# An antibody Fv against a DUF1508 protein

The starting design was an antibody Fv set against the strands and an adjoining helix and loop of a DUF1508 domain-containing protein from Burkholderiales.

Target: MIVRFNIDPFEDGQFEYRVTHEGEDLFADAGLSGIEECIAAATDGLGRDAVAAEVAYKGIVSGTYALASLALVSAQIAEHALQTTTAIEEVSHTRDADS

Starting design: VH: QVQLVQSGAEVKKPGSSVKVSCKASGGNFSSSTIGWVRQAPGQGLEWVGSVLPILSTTNYARKFQGRVTITADKSSNIAYMELTSLRFEDTAVYYCAREKLYTVYTDGGYISSVMDVWGQGTTVTVSS VL: QSALTQPPSASGSPGQSVTISCTGTYNEGRRYNPGSWYQQHAGKVPKLMIFEVNKRPSGVPDRFSGSKSGNTASLTVSGLQAEDEADYYCSSGGGIHTRIVFGGGTKLTVL

In silico complex, binder last:
């Protein structure tokens, strides 16, 4: 089974995550200090039946990762998620300004 | 239109175990967290623990850790709560309930659960 | 010693308004923020009355309202009716990783 980690900014520089499957919320938490911390917490909640997670930051998917990768390289995944969203937002902002 | 139907009343001796079932109909059982709440005679509501069936993820109240096991069978849409080493104070009505997540965006924001569908309750009596 | 404190009782006359408070405390490094309310008649199962601080499920009369100020949530029952006589519980927590807590309950008597 593949779930999605939906990570979003929250008030006062905090972050939240929602773990979803086929559009349904499975579990969530808020008040986390960063994207990596959201990935770590969401990964700890997966139990034994999940095999991978798709990581999305501010609605933008940056990749799908096996459970082992989520546990071992969470910092790299978090950085890639931030960079991917930043790049997409830069392009989208430019296109909206040109319209 | 989710409905939760629980197993019948049980009378148990101290030191034994009880396993209460909660069968769900309607909705998506696999993706719905099922919580367990008990109420001793004349007392308030007390959360025991919860299970998210699709991930087999559980959380238990500290008071019950080591004595409670909450499981789910996705093929039959049944959640179970097993309580071991029963004591007289475990005499209570045990409810299952479906949890739904919500976000409160004020005062720093937080995520919480609400129990919107409840089973009818299962009376467990611990007596000699 | 619940992390959610409610008065043990409240009362009002038919047609009046009654407010029940629920105050969350910091306990074990965690802020408890009540956001839901349950009604339970004697011998019956609990029923969700308020969620997200101030929202009502379908079928709950609009004379039941919720509000929050700081760590204190309030349930207000206006136009009090005899059928409102019940126990009321506030709740906080959840999301599978956070433990759920109920207040001690408030017995509402309609005089």

Heavy-chain L52, I54 and L55 covered a hydrophobic patch formed by target M1, L26, F27 and L46. Heavy-chain L101 and light-chain I96 and H97 also met F27, while CDR-H3 reached target F10 and A28 to A30. Numbering is sequential along each chain.

All structures and binding effects here were computed, not measured, so however plausible, they remain predictions. Each round was compared with the reference, the best design up to then.

## CDR-H2 and CDR-H1

Round 1 changed heavy-chain P to I at position 53 and L to P at position 55. Predicted affinity fell, and no reliable pose emerged. P53 had only grazed target D49, but L55 had lain against M1, L26, F27 and L46. Moving the proline may have reshaped the loop as well as removing that hydrophobic cover.

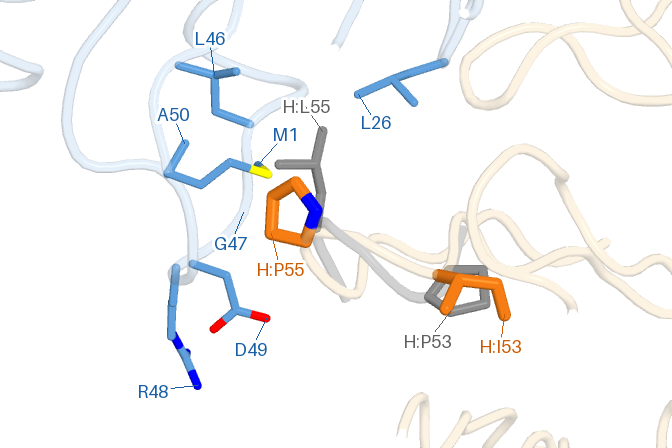
Heavy-chain positions 53 (P to I) and 55 (L to P) on the earlier pose near target M1, L26 and L46, with old side chains gray, new ones orange and target residues blue. Dashes in these pictures mark polar contacts in a single prediction; the text follows the consensus of the predictions, so the two can differ.

Round 2, S to F at heavy-chain position 31, gave a predicted loss. The serine had touched target E24, and the variant could not be placed with confidence. A bulky ring may suit this acidic edge poorly.

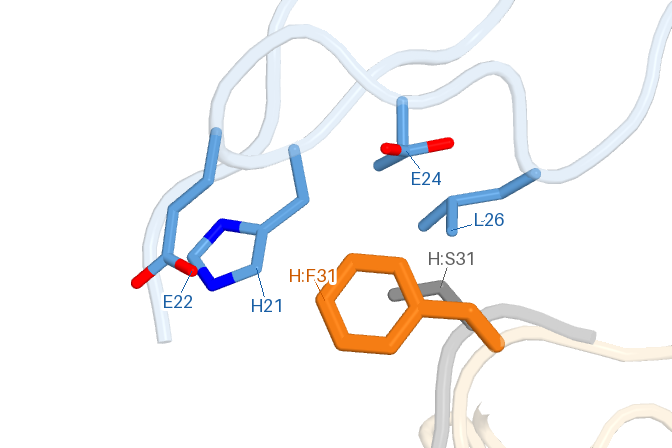
S to F at heavy-chain position 31, beside target H21, E22, E24 and L26.

## CDR-L3 and the loops around target F27

Round 3 made two light-chain mutations, H to V at position 97 and R to G at position 99. The modelled interaction got much stronger, and this became the reference. H97 had contacted target F27 and G45, whereas valine met F27 and D29. Position 99 had no consistent contact either way. A compact nonpolar group plausibly fits better beside F27, but the mutations were never separated.

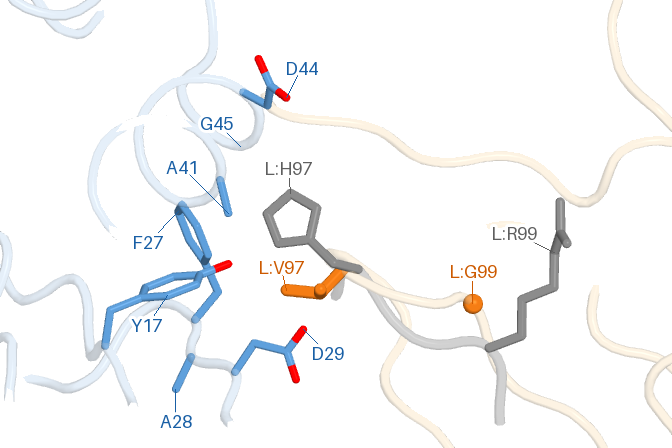
Light-chain positions 97 (H to V) and 99 (R to G), with target F27, D29 and G45.

Round 4 changed heavy-chain L to M at position 52 and L to V at position 55. The result was a large predicted loss, with no dependable pose. Both leucines had covered target L26 and F27, so this patch may need leucine's shape as well as its hydrophobicity.

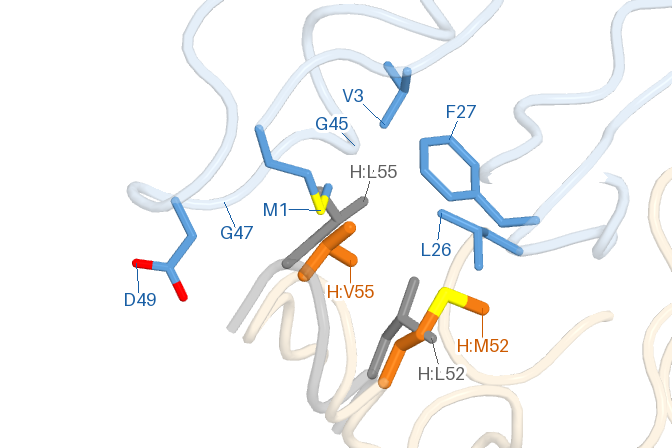
Heavy-chain positions 52 (L to M) and 55 (L to V) on the earlier pose, near target M1, L26 and F27.

Round 5 combined heavy-chain Y to N at position 110 with light-chain R to A at position 31 and V to Y at position 97. Predicted affinity fell sharply, and the pose was uncertain. Y110 had brushed target F10, R31 had no regular partner, and V97 had met F27 and D29. Crowding by the new tyrosine is one possible cause.

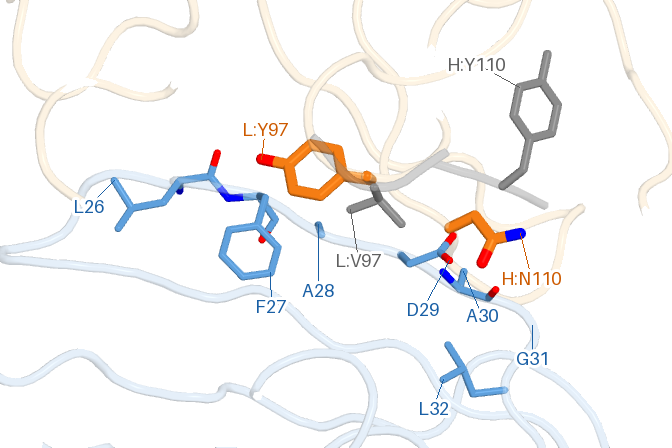
Light-chain position 97 (V to Y) and heavy-chain position 110 (Y to N) on the earlier pose, near target F27 and D29.

Round 6, heavy-chain L to T at position 52 and Y to K at position 110, was predicted to bind far worse and gave no trustworthy placement. More polar side chains replaced those facing target L26, F27 and F10, probably weakening the hydrophobic fit.

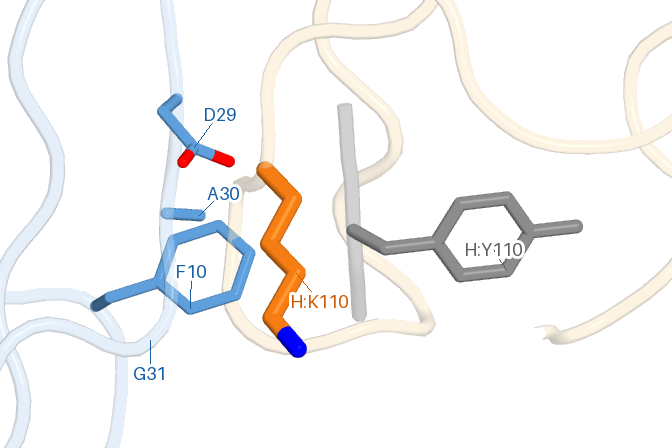
Y to K at heavy-chain position 110 on the earlier pose, near target F10 and D29.

Round 7 changed V to I at light-chain position 97, and the modelled interaction got weaker. Isoleucine kept target F27 but lost D29, and heavy-chain T57 stopped resting against G45. Even one extra carbon seems to disturb the fit here.

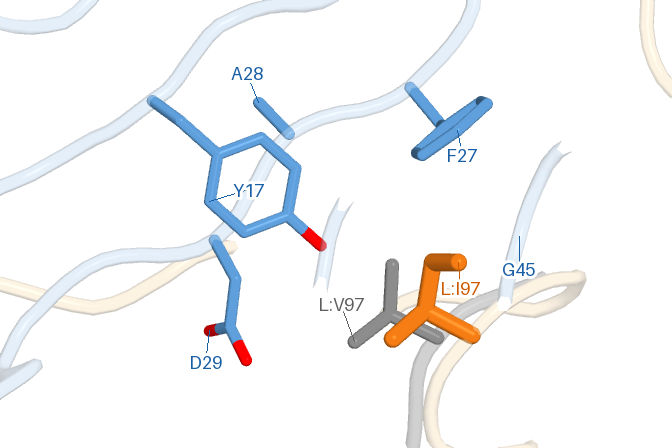
V to I at light-chain position 97, with target F27, D29 and G45.

## CDR-H3 and the heavy-chain rim

Round 8, Y to R at heavy-chain position 105, brought a predicted gain and was carried forward. In the reference, the tyrosine only skimmed target R18. Arginine lay against F10 and formed a salt bridge with E16, which apparently outweighed having the like charge of R18 nearby.

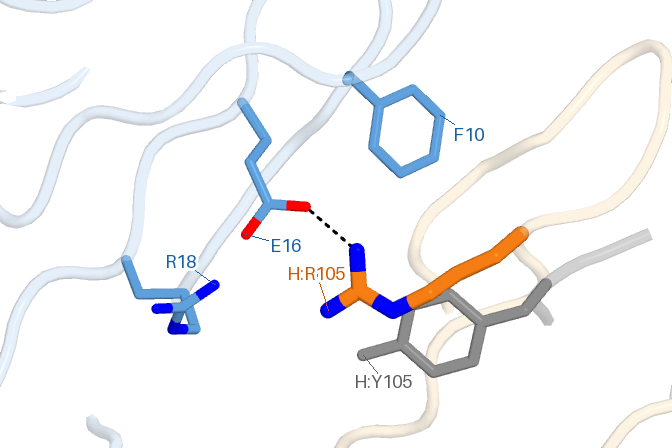
Y to R at heavy-chain position 105, with target F10, E16 and R18.

Round 9 changed I to D at heavy-chain position 54. Predicted affinity fell steeply, and no convincing pose was found. Isoleucine had nestled against target M1, H21 and L26, a largely nonpolar spot where burying a carboxylate is probably costly.

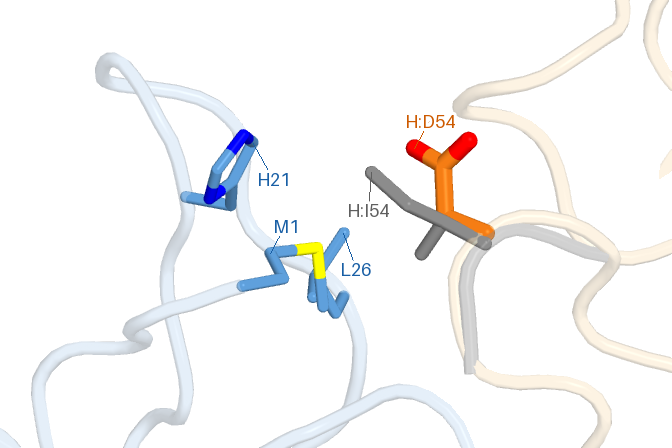
I to D at heavy-chain position 54 on the earlier pose, with target M1, H21 and L26.

Round 10, S to R at heavy-chain position 30, left predicted affinity about the same and was not kept. Neither side chain engaged the target consistently.

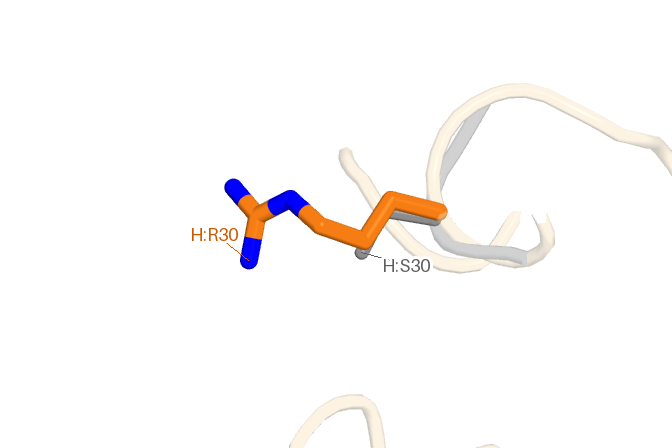
S to R at heavy-chain position 30, with no target residue close enough to draw.

Round 11 changed heavy-chain S to F at position 31, T to N at position 106 and G to Y at position 108. It was predicted to bind worse. F31 extended the serine's contact with target E24 to H21, E22 and L26, but heavy-chain T103 lost F10. Position 106 still just grazed E11, and position 108 lost its faint contact there. As in round 2, the ring may have been ill-suited to acidic neighbours, though the other mutations could have contributed.

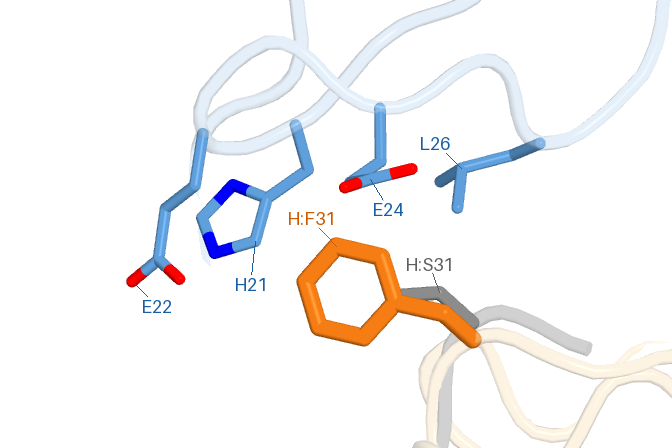
S to F at heavy-chain position 31, among target H21, E22, E24 and L26.

## CDR-L3, CDR-H2 and CDR-H3 along the target's strands and helix

Round 12 combined heavy-chain S to T at position 113 with light-chain G to N at position 95 and I to W at position 100. Predicted affinity rose, making this the reference. N95 hydrogen-bonded to the backbone of target A28, where glycine had made no lasting contact. Positions 113 and 100 had no regular target partner before or after.

The heavy chain also adjusted: N28 and S31 gained hydrogen bonds to target E24, and L55 a backbone hydrogen bond with D49. Meanwhile L52 lost target L26, L55 lost M1 and T103 lost F10. The new polar contacts may explain the predicted gain, but no single mutation can be credited.

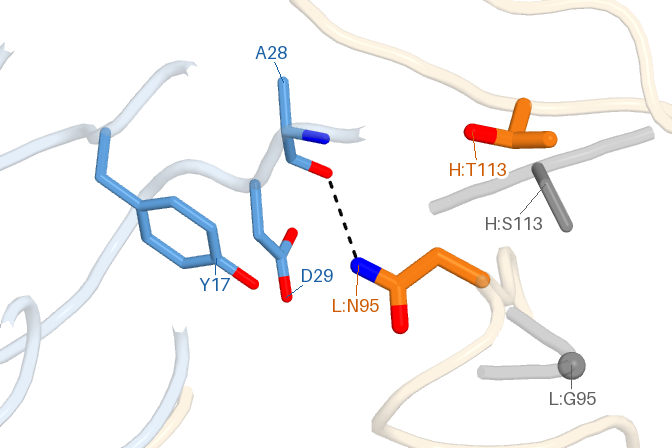
Light-chain position 95 (G to N) and heavy-chain position 113 (S to T), with the old binder laid onto the new pose near target Y17, A28 and D29.

Round 13 changed T to S at heavy-chain position 57. The modelled interaction was essentially unchanged, so the reference stayed. Serine kept the hydrogen bonds to the backbone of target G45 and G47 but gave up the nonpolar contact with G45, while heavy-chain L55 regained M1. The hydroxyl seems to matter more than the methyl.

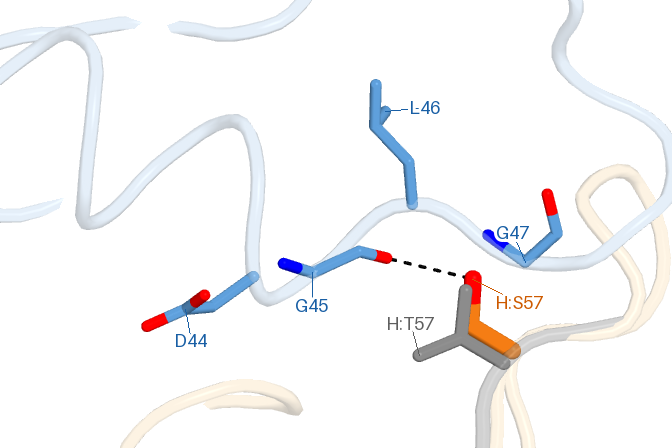
T to S at heavy-chain position 57, beside target G45 and G47.

Round 14 paired heavy-chain I to V at position 111 with light-chain Y to F at position 32. Predicted affinity held roughly level, and neither mutation was kept. Valine retained target A28 but lost E16 and D29, suggesting those contacts added little. Position 32 remained uninvolved.

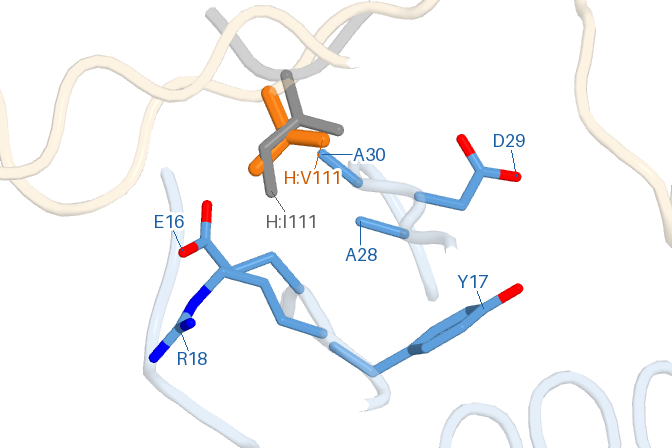
I to V at heavy-chain position 111, near target E16, A28 and D29.

Round 15 changed heavy-chain L to R at position 101 and Y to N at position 110, plus light-chain Y to G at position 32. The outcome was a predicted loss. R101 kept target D25 and A28 and added a salt bridge with D25, but left F27. N110 lost the tyrosine's contact with F10, and position 32 still had no partner. Heavy-chain L55 picked up M1 and I111 picked up A30, yet these gains apparently did not offset the lost contacts with both phenylalanines.

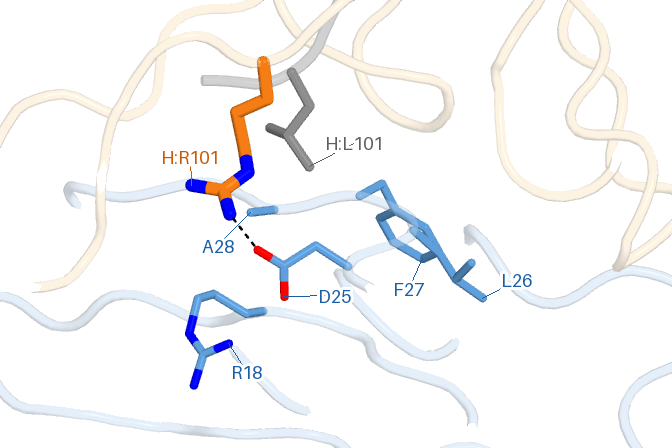
L to R at heavy-chain position 101, with target D25, F27 and A28.

## The final interface

The best design came from round 12, had a confidently modelled interface and was predicted to bind far better than the start. It carried heavy-chain R105 and T113 and light-chain N95, V97, G99 and W100.

Final design: VH: QVQLVQSGAEVKKPGSSVKVSCKASGGNFSSSTIGWVRQAPGQGLEWVGSVLPILSTTNYARKFQGRVTITADKSSNIAYMELTSLRFEDTAVYYCAREKLYTVRTDGGYISTVMDVWGQGTTVTVSS VL: QSALTQPPSASGSPGQSVTISCTGTYNEGRRYNPGSWYQQHAGKVPKLMIFEVNKRPSGVPDRFSGSKSGNTASLTVSGLQAEDEADYYCSSGGNIVTGWVFGGGTKLTVL

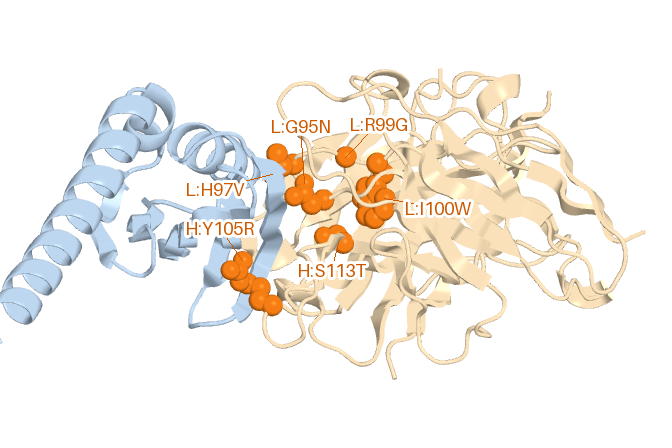
The final complex, with the target pale blue, the binder pale orange and side chains differing from the start as orange spheres.

The predictions favored aliphatic cover over target F27 and neighbouring M1, L26 and L46, supplied by heavy-chain L52, I54, L55 and L101 and light-chain I96 and V97. Valine was preferred to isoleucine at light-chain position 97, and ended up beside target F27, A41 and D44.

Around that core, the favored designs had a small hydroxyl side chain at heavy-chain position 57 for the G45 and G47 backbone, heavy-chain N28 and S31 for E24, and light-chain N95 for the A28 backbone. Arginine improved on tyrosine at heavy-chain position 105, although its salt bridge was not among the final model's main contacts.

The predictions argued against charge at heavy-chain position 54, phenylalanine at heavy-chain position 31, and trading hydrophobic contact for a salt bridge. Every variant replacing heavy-chain L52, L55 or Y110 also fared worse, though none of these was changed alone.